Engineer: The target is a maleylpyruvate isomerase family mycothiol-dependent enzyme from Actinomycetota.

Target sequence: MPGRRQTRPPLVLPRTEVLEGIESSLTRFVGLVDSLSEQEWTAPTRCEGWQVRDVAGHVAGLFADVAVGRMRGQGLPEVTARQAAERHDRTPAEVAGELARAGRLCLRVLDGYDDDAWAARAPGGFPGPLRRAVLVLWYELYLHADDVRHALRRSSEHGPGLRASVVHVAETLGLWGWGPATLKLTDLEELPIRGGGPEVTGEPLDFLLTATGRRAPELMGLDKNVNVYREVVS

Starting nanobody, numbered sequentially along the chain: QVQLQESGGGLVQPGGSLRLSCIASGRTSSILKMGWFRQVPGKERTFVSGIWWRSGSTYYVNSVKGRFTISRDRAKNTVYLQMNSLKPEDTAVYYCAALAGSLFLIYWGQGTQVTVSS

Co-folded model of the target and the binder:
Amino acid sequence: MPGRRQTRPPLVLPRTEVLEGIESSLTRFVGLVDSLSEQEWTAPTRCEGWQVRDVAGHVAGLFADVAVGRMRGQGLPEVTARQAAERHDRTPAEVAGELARAGRLCLRVLDGYDDDAWAARAPGGFPGPLRRAVLVLWYELYLHADDVRHALRRSSEHGPGLRASVVHVAETLGLWGWGPATLKLTDLEELPIRGGGPEVTGEPLDFLLTATGRRAPELMGLDKNVNVYREVVS
Amino acid sequence: QVQLQESGGGLVQPGGSLRLSCIASGRTSSILKMGWFRQVPGKERTFVSGIWWRSGSTYYVNSVKGRFTISRDRAKNTVYLQMNSLKPEDTAVYYCAALAGSLFLIYWGQGTQVTVSS
Repeated sequence: MPGRRQTRPPLVLPRTEVLEGIESSLTRFVGLVDSLSEQEWTAPTRCEGWQVRDVAGHVAGLFADVAVGRMRGQGLPEVTARQAAERHDRTPAEVAGELARAGRLCLRVLDGYDDDAWAARAPGGFPGPLRRAVLVLWYELYLHADDVRHALRRSSEHGPGLRASVVHVAETLGLWGWGPATLKLTDLEELPIRGGGPEVTGEPLDFLLTATGRRAPELMGLDKNVNVYREVVS
Repeated sequence: QVQLQESGGGLVQPGGSLRLSCIASGRTSSILKMGWFRQVPGKERTFVSGIWWRSGSTYYVNSVKGRFTISRDRAKNTVYLQMNSLKPEDTAVYYCAALAGSLFLIYWGQGTQVTVSS
């Protein structure tokens, strides 16, 4: 009943695009992590209380859990904290290796689902269709790779992962009642939220960081309700 | 993993009042926002009001501003919707919702019917 007559998503990405994007983003994240020095590995990040190794450990743990069908509770703080804590004392090479192996297993399992299965309810208690559950994995890869890059004062990557992350966040905002609005972000197609409305302009990364509590909403002329990721307490 | 249970719906005359309650249970420490949505048969579920769980900051759609008040009691894991000056167009099934965790999961209650008619 919930979700049967839900808000139209701004954009539905094709299944093959999402799977190929996850594979590409996994390869890049694995390479990034595998390249890190000890000093880089223990650097603090903009994820409060987490070092680079904790961010990487969470991502590896997420894929490892999904690979063995542990879907319950993903994204909840006690689960993400466990994922990071279990890997806190591992080396970059150990975490990169685990992510590479778990990622391959996840992709193999996901390749077994067709378009009808993607439109259907996700397994394991995830609220919503399988397509959203899978897109979340791509979003996690992109955003947390950017958390690592930010901690190391490296440039952000632009491309399909950023676009996918914006699409995911835009859908979430619409489902939660933010808008109506029309995203007119640089080099992206227009994304109507709740059917479209007042235009939001700017860079897609700025929007993603704003919506995920990493950047102040007023810098894009938006109210604090655009942040769906973390409660801001002042 | 977050369960929501609404109560307080019913039949009321135009101009009347109702107070909806929603109790959250399970893994409630991850709740970021709670809110109320409503749905008329054959139409999309629409947002009514929300509240940031820790700060208590509130948000309303224009059609209910000044008439509806959302509040929460963190000790009881409960969110409330006080609905005053009710109109026939407020007739709907009202759903409690929680936004929780870093994956933007939205958990829903079962719904409670509100009917405003003379």

Analyst: All structures and binding outcomes here are computer predictions, not measurements.

Engineer: What does I106F do in the binder's CDR3?

Analyst: It scores level with the starting design, which remains our template. Ile106 rests against target Leu175 and Trp176, while phenylalanine keeps Trp176 and trades Leu175 for Pro127. Two hydrogen bonds disappear elsewhere, with no evident net cost.

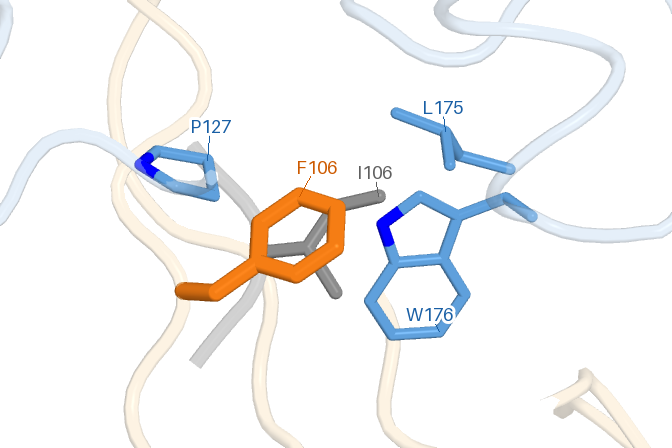
I106F near target Pro127, Leu175 and Trp176, with the old side chain gray, the new one orange and target residues blue. The close-ups each come from a single predicted structure, whose polar contacts are dashed; only those that persist from model to model count as bonds in the text.

Engineer: And S102I, in the same loop?

Analyst: It scores below the template. Ser102 hydrogen-bonds to target Gly75's backbone through both its own backbone and its hydroxyl, and touches Tyr229. The variant has no reliable pose, so I can only infer that this spot prefers something small and polar.

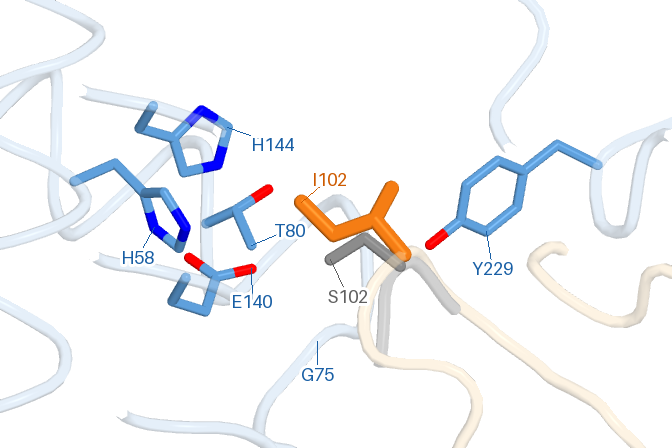
S102I with target Gly75, Glu140 and Tyr229.

Engineer: How about R54K in CDR2?

Analyst: The two score alike. The hydrogen bond to target Glu231 comes from the binder's backbone, so it survives the swap, while packing moves from Glu231 to Val233.

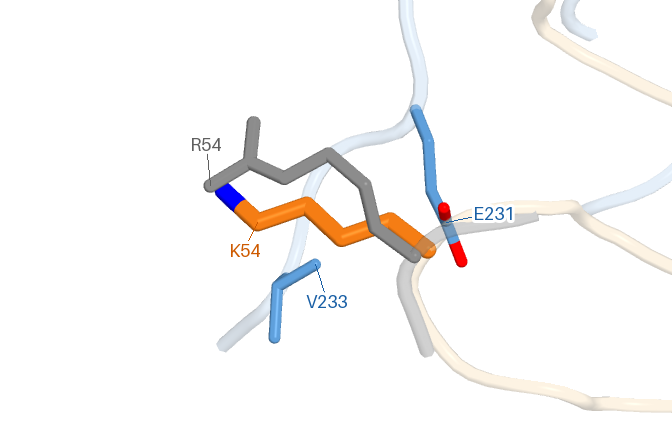
R54K beside target Glu231 and Val233.

Engineer: What happens with L105G in CDR3?

Analyst: It roughly ties the template. Leu105 lies against target Phe126 and Pro127, whereas glycine only grazes Gln74, Gly75 and Leu76. The binder shifts and its Phe104 picks up target Gln74 and Phe126, which may compensate.

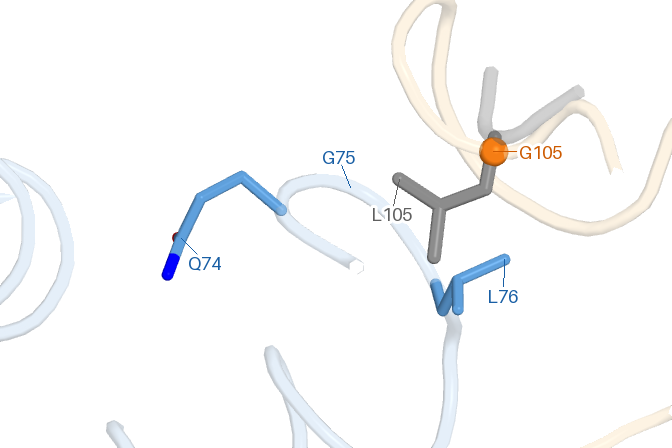
L105G near target Gln74, Gly75 and Leu76, with the old binder laid onto the new pose.

Engineer: And G101F, also in CDR3?

Analyst: That variant underperforms in silico. Gly101 merely brushes target Gly75 and Leu76, and with phenylalanine the binder cannot be placed confidently. The loop may need glycine's flexibility or lack room for a ring.

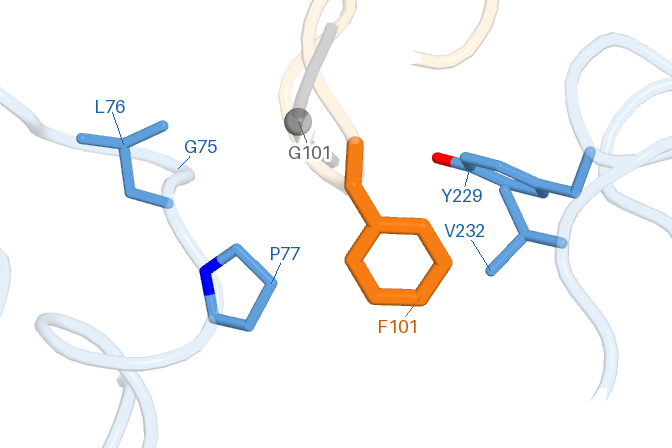
G101F with target Gly75, Leu76 and Pro77.

Engineer: What about G35P in CDR1?

Analyst: It falls below the template. Gly35 has only glancing contact with target Trp176, and no dependable pose emerges for proline. Proline restricts the backbone and removes an amide hydrogen, which could disturb the nanobody's own fold.

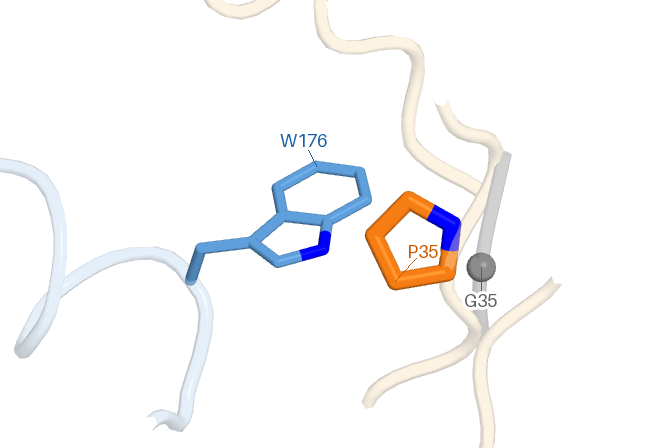
G35P near target Trp176, with the variant laid onto the earlier pose.

Engineer: How does L105D fare in CDR3?

Analyst: It scores lower than the template, and its placement is uncertain. Aspartate puts a charge where leucine meets target Phe126 and Pro127, and that nonpolar patch probably cannot repay the cost of stripping away its water.

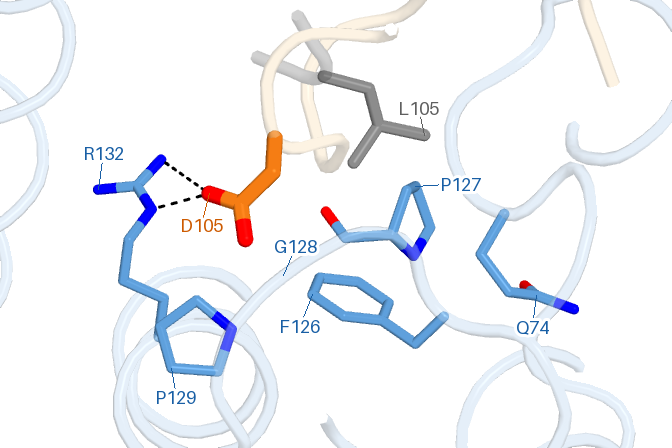
L105D with target Phe126, Pro127 and Arg132.

Engineer: And W53S in CDR2?

Analyst: The score hardly moves. Both residues just skim target Glu231, so the large ring seems to add little to the interface.

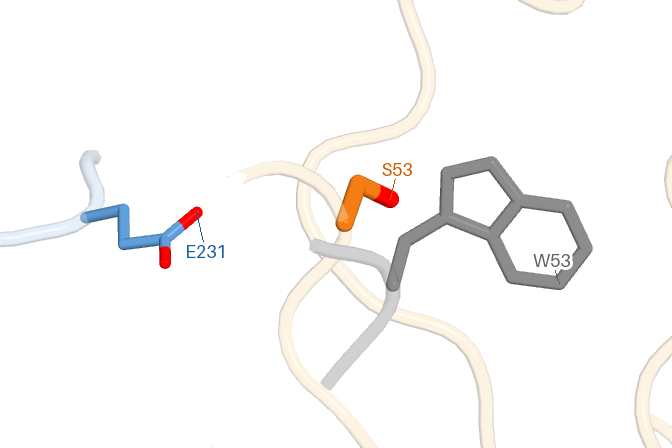
W53S beside target Glu231.

Engineer: What does G35R do in CDR1?

Analyst: It underperforms in silico. Glycine sits at the edge of target Trp176, and arginine yields no trustworthy pose. Taken with proline, this suggests a position with little tolerance for added bulk.

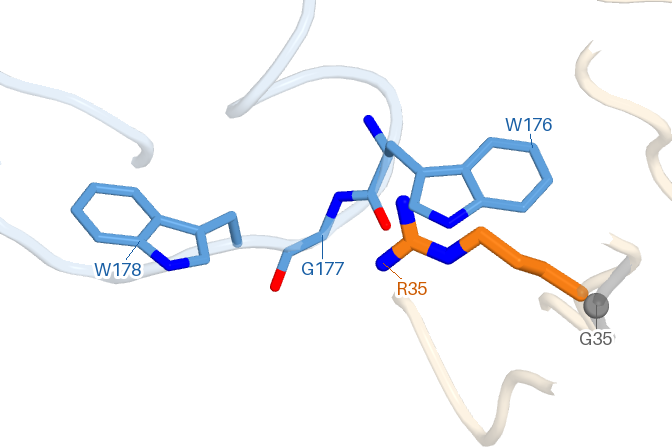
G35R near target Trp176, Gly177 and Trp178, with the variant laid onto the earlier pose.

Engineer: How about W52R in CDR2?

Analyst: It scores above the template and replaces it. Trp52 hydrogen-bonds to target Asn225 and leans on Asn227, Arg230 and Glu231. Arginine instead bonds to the backbones of Asn227 and Arg230 and forms a salt bridge with Glu231. A positive hydrogen-bond donor appears to suit this polar loop, even though binder Lys33 loses its bond to target Asn225.

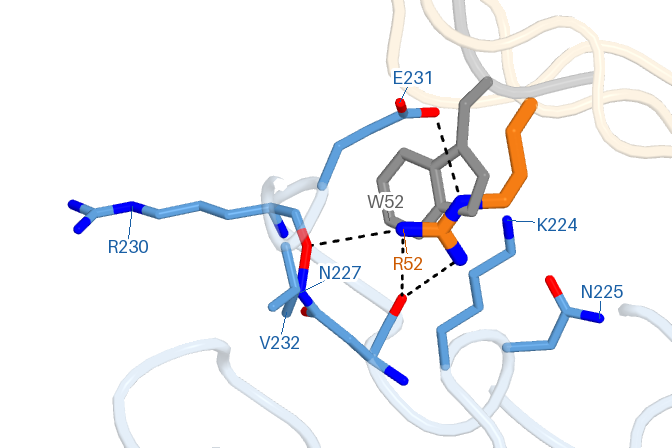
W52R with target Asn225, Asn227, Arg230 and Glu231.

Engineer: With Arg52 in place, what does S30A do in CDR1?

Analyst: It comes out about even, so serine stays. Alanine preserves the contact with target Pro77, suggesting the hydroxyl is dispensable. Binder Ser55 loses its hydrogen bonds to target Glu231 without an apparent penalty.

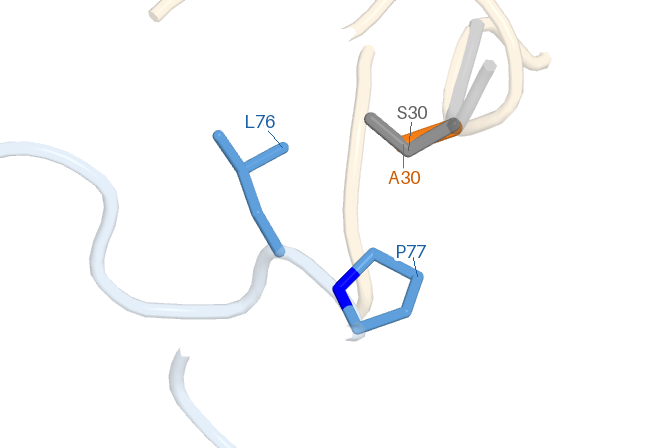
S30A beside target Leu76 and Pro77.

Engineer: And A97M, at the base of CDR3?

Analyst: It scores far below the template. Alanine's methyl group sits against target Trp176, and the methionine variant has no convincing pose. The likely reason is a close fit that cannot accommodate a longer side chain.

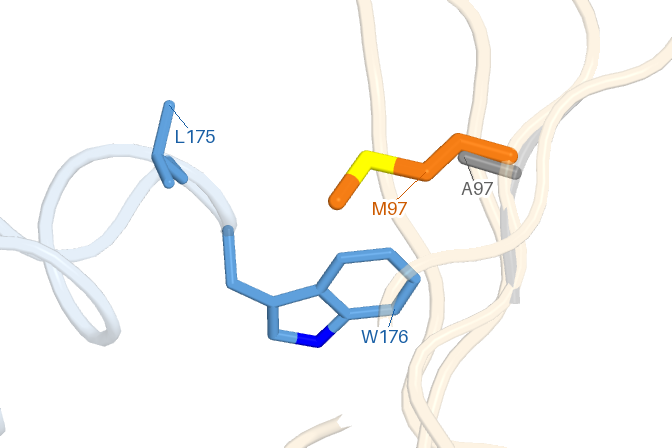
A97M with target Leu175 and Trp176.

Engineer: What about L105H in CDR3?

Analyst: The template outperforms it in silico. Leucine's contacts with target Phe126 and Pro127 give way to an uncertain placement. Histidine offers a ring, but perhaps one too polar for this patch.

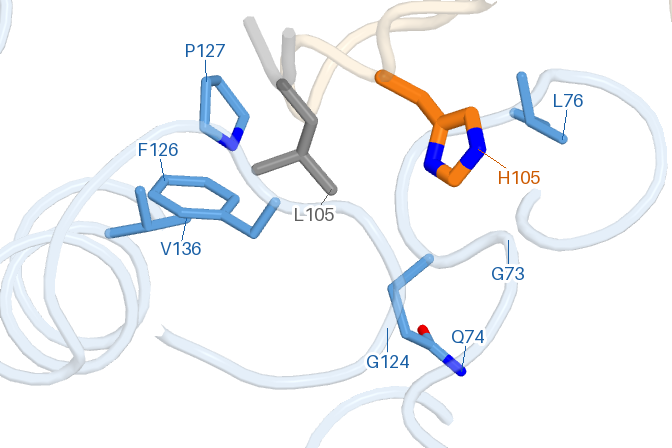
L105H near target Gln74, Phe126 and Pro127.

Engineer: How does Y107W fare, further along CDR3?

Analyst: It scores on a par with the template. Either aromatic ring rests on target Pro127, and the larger one finds no additional partner.

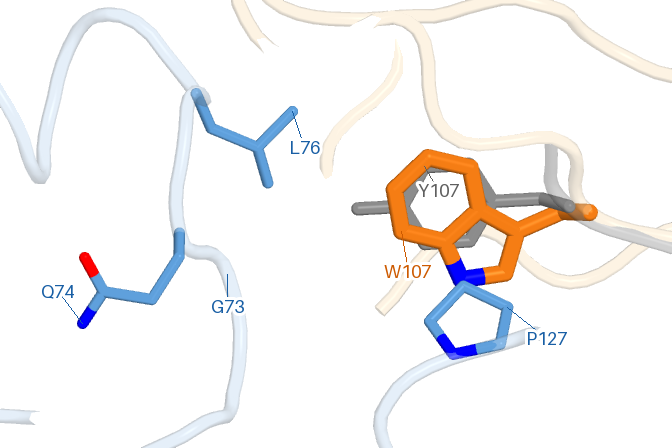
Y107W near target Gln74 and Pro127.

Engineer: And Y59I in CDR2?

Analyst: This variant scores far above the template and is carried forward. In the Arg52 template, Tyr59 touches target Gly177 and hydrogen-bonds to the backbones of Gly177 and Gly179. Isoleucine gives up those bonds and nestles against Gly177, Trp178 and Asn225. Binder Arg52 also gains contact with target Asn225, and binder Leu99 with target Thr172. The shorter, branched side chain may let the surfaces fit more closely, though the contacts do not fully explain so large a gain.

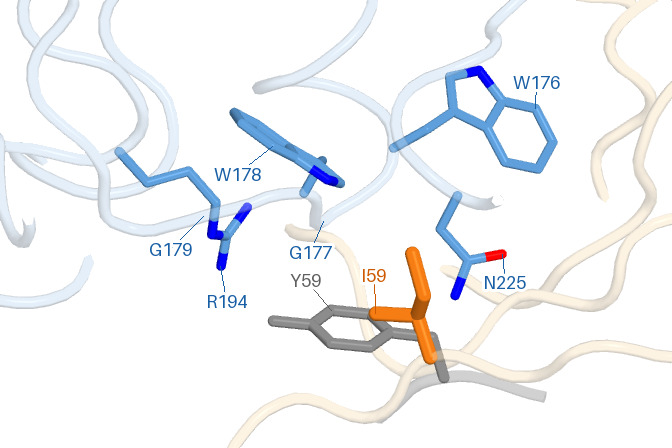
Y59I with target Gly177, Trp178, Gly179 and Asn225.

Engineer: What does L105Y do in that template's CDR3?

Analyst: It outperforms the template in silico and takes its place. Tyrosine retains leucine's contacts with target Phe126 and Pro127 and adds Gln74. Its broad, largely nonpolar ring plausibly covers this patch in a way that aspartate and histidine cannot.

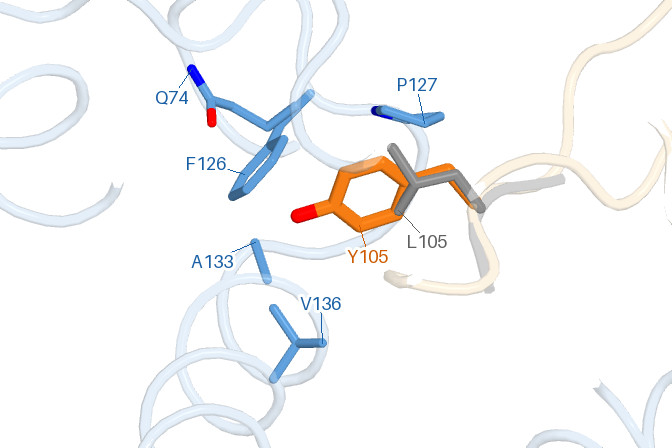
L105Y with target Gln74, Phe126 and Pro127.

Engineer: How about S30G in CDR1?

Analyst: It scores above the template, so the mutation is kept. Serine rests on target Pro77, while glycine scarcely reaches Leu76 and Pro77. The gains lie elsewhere: binder Ser29 hydrogen-bonds to target Glu78, binder Tyr105 bonds to target Met71's backbone, and binder Leu103 meets target Leu62. Binder Arg52 loses a bond to target Tyr229. Since alanine makes no difference, glycine's backbone freedom may be what helps.

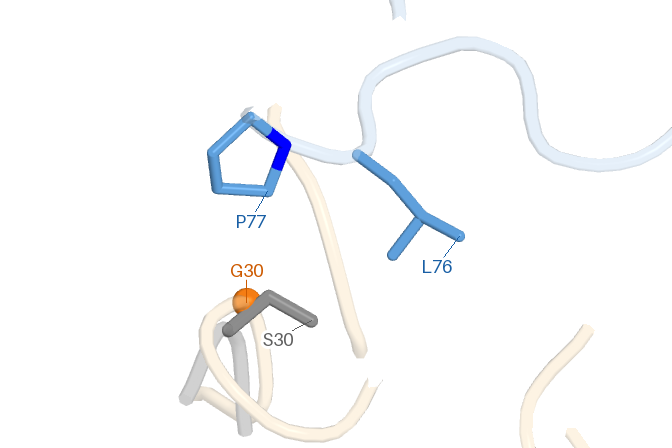
S30G beside target Leu76 and Pro77.

Engineer: Which design comes out best overall?

Analyst: The one carrying W52R, Y59I, L105Y and S30G. It scores far above the start, and its interface is predicted with confidence.

Its sequence: QVQLQESGGGLVQPGGSLRLSCIASGRTSGILKMGWFRQVPGKERTFVSGIRWRSGSTIYVNSVKGRFTISRDRAKNTVYLQMNSLKPEDTAVYYCAALAGSLFYIYWGQGTQVTVSS

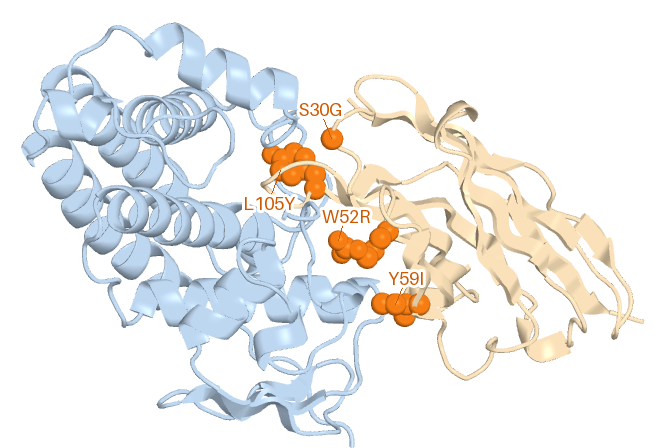
The whole final complex, with the target pale blue, the binder pale orange and side chains that differ from the start as orange spheres.

Engineer: What does this target want from a binder?

Analyst: The predictions favor a largely hydrophobic CDR3 with a small polar residue at 102, where serine bonds to target Gly75. Binder Leu103 and Phe104 reach target helix residues including Val136, Tyr139 and Thr172, although no variant tests those two positions. At binder position 105, tyrosine does best against target Phe126 and Pro127.

Target Trp176 is surrounded by binder Lys33, Phe37, Phe47, Ala97 and Leu99, and the favored residue at nearby 59 is a compact hydrophobe. The target's polar loop around Glu231 prefers a positive hydrogen-bond donor at binder position 52, and glycine is favored at 30. The mutations tried at binder positions 53, 54, 106 and 107 make little difference.

For predicted binding, avoid extra bulk at binder Ala97 above all. Keep Gly35, Gly101 and Ser102 small, and keep aspartate and histidine away from position 105.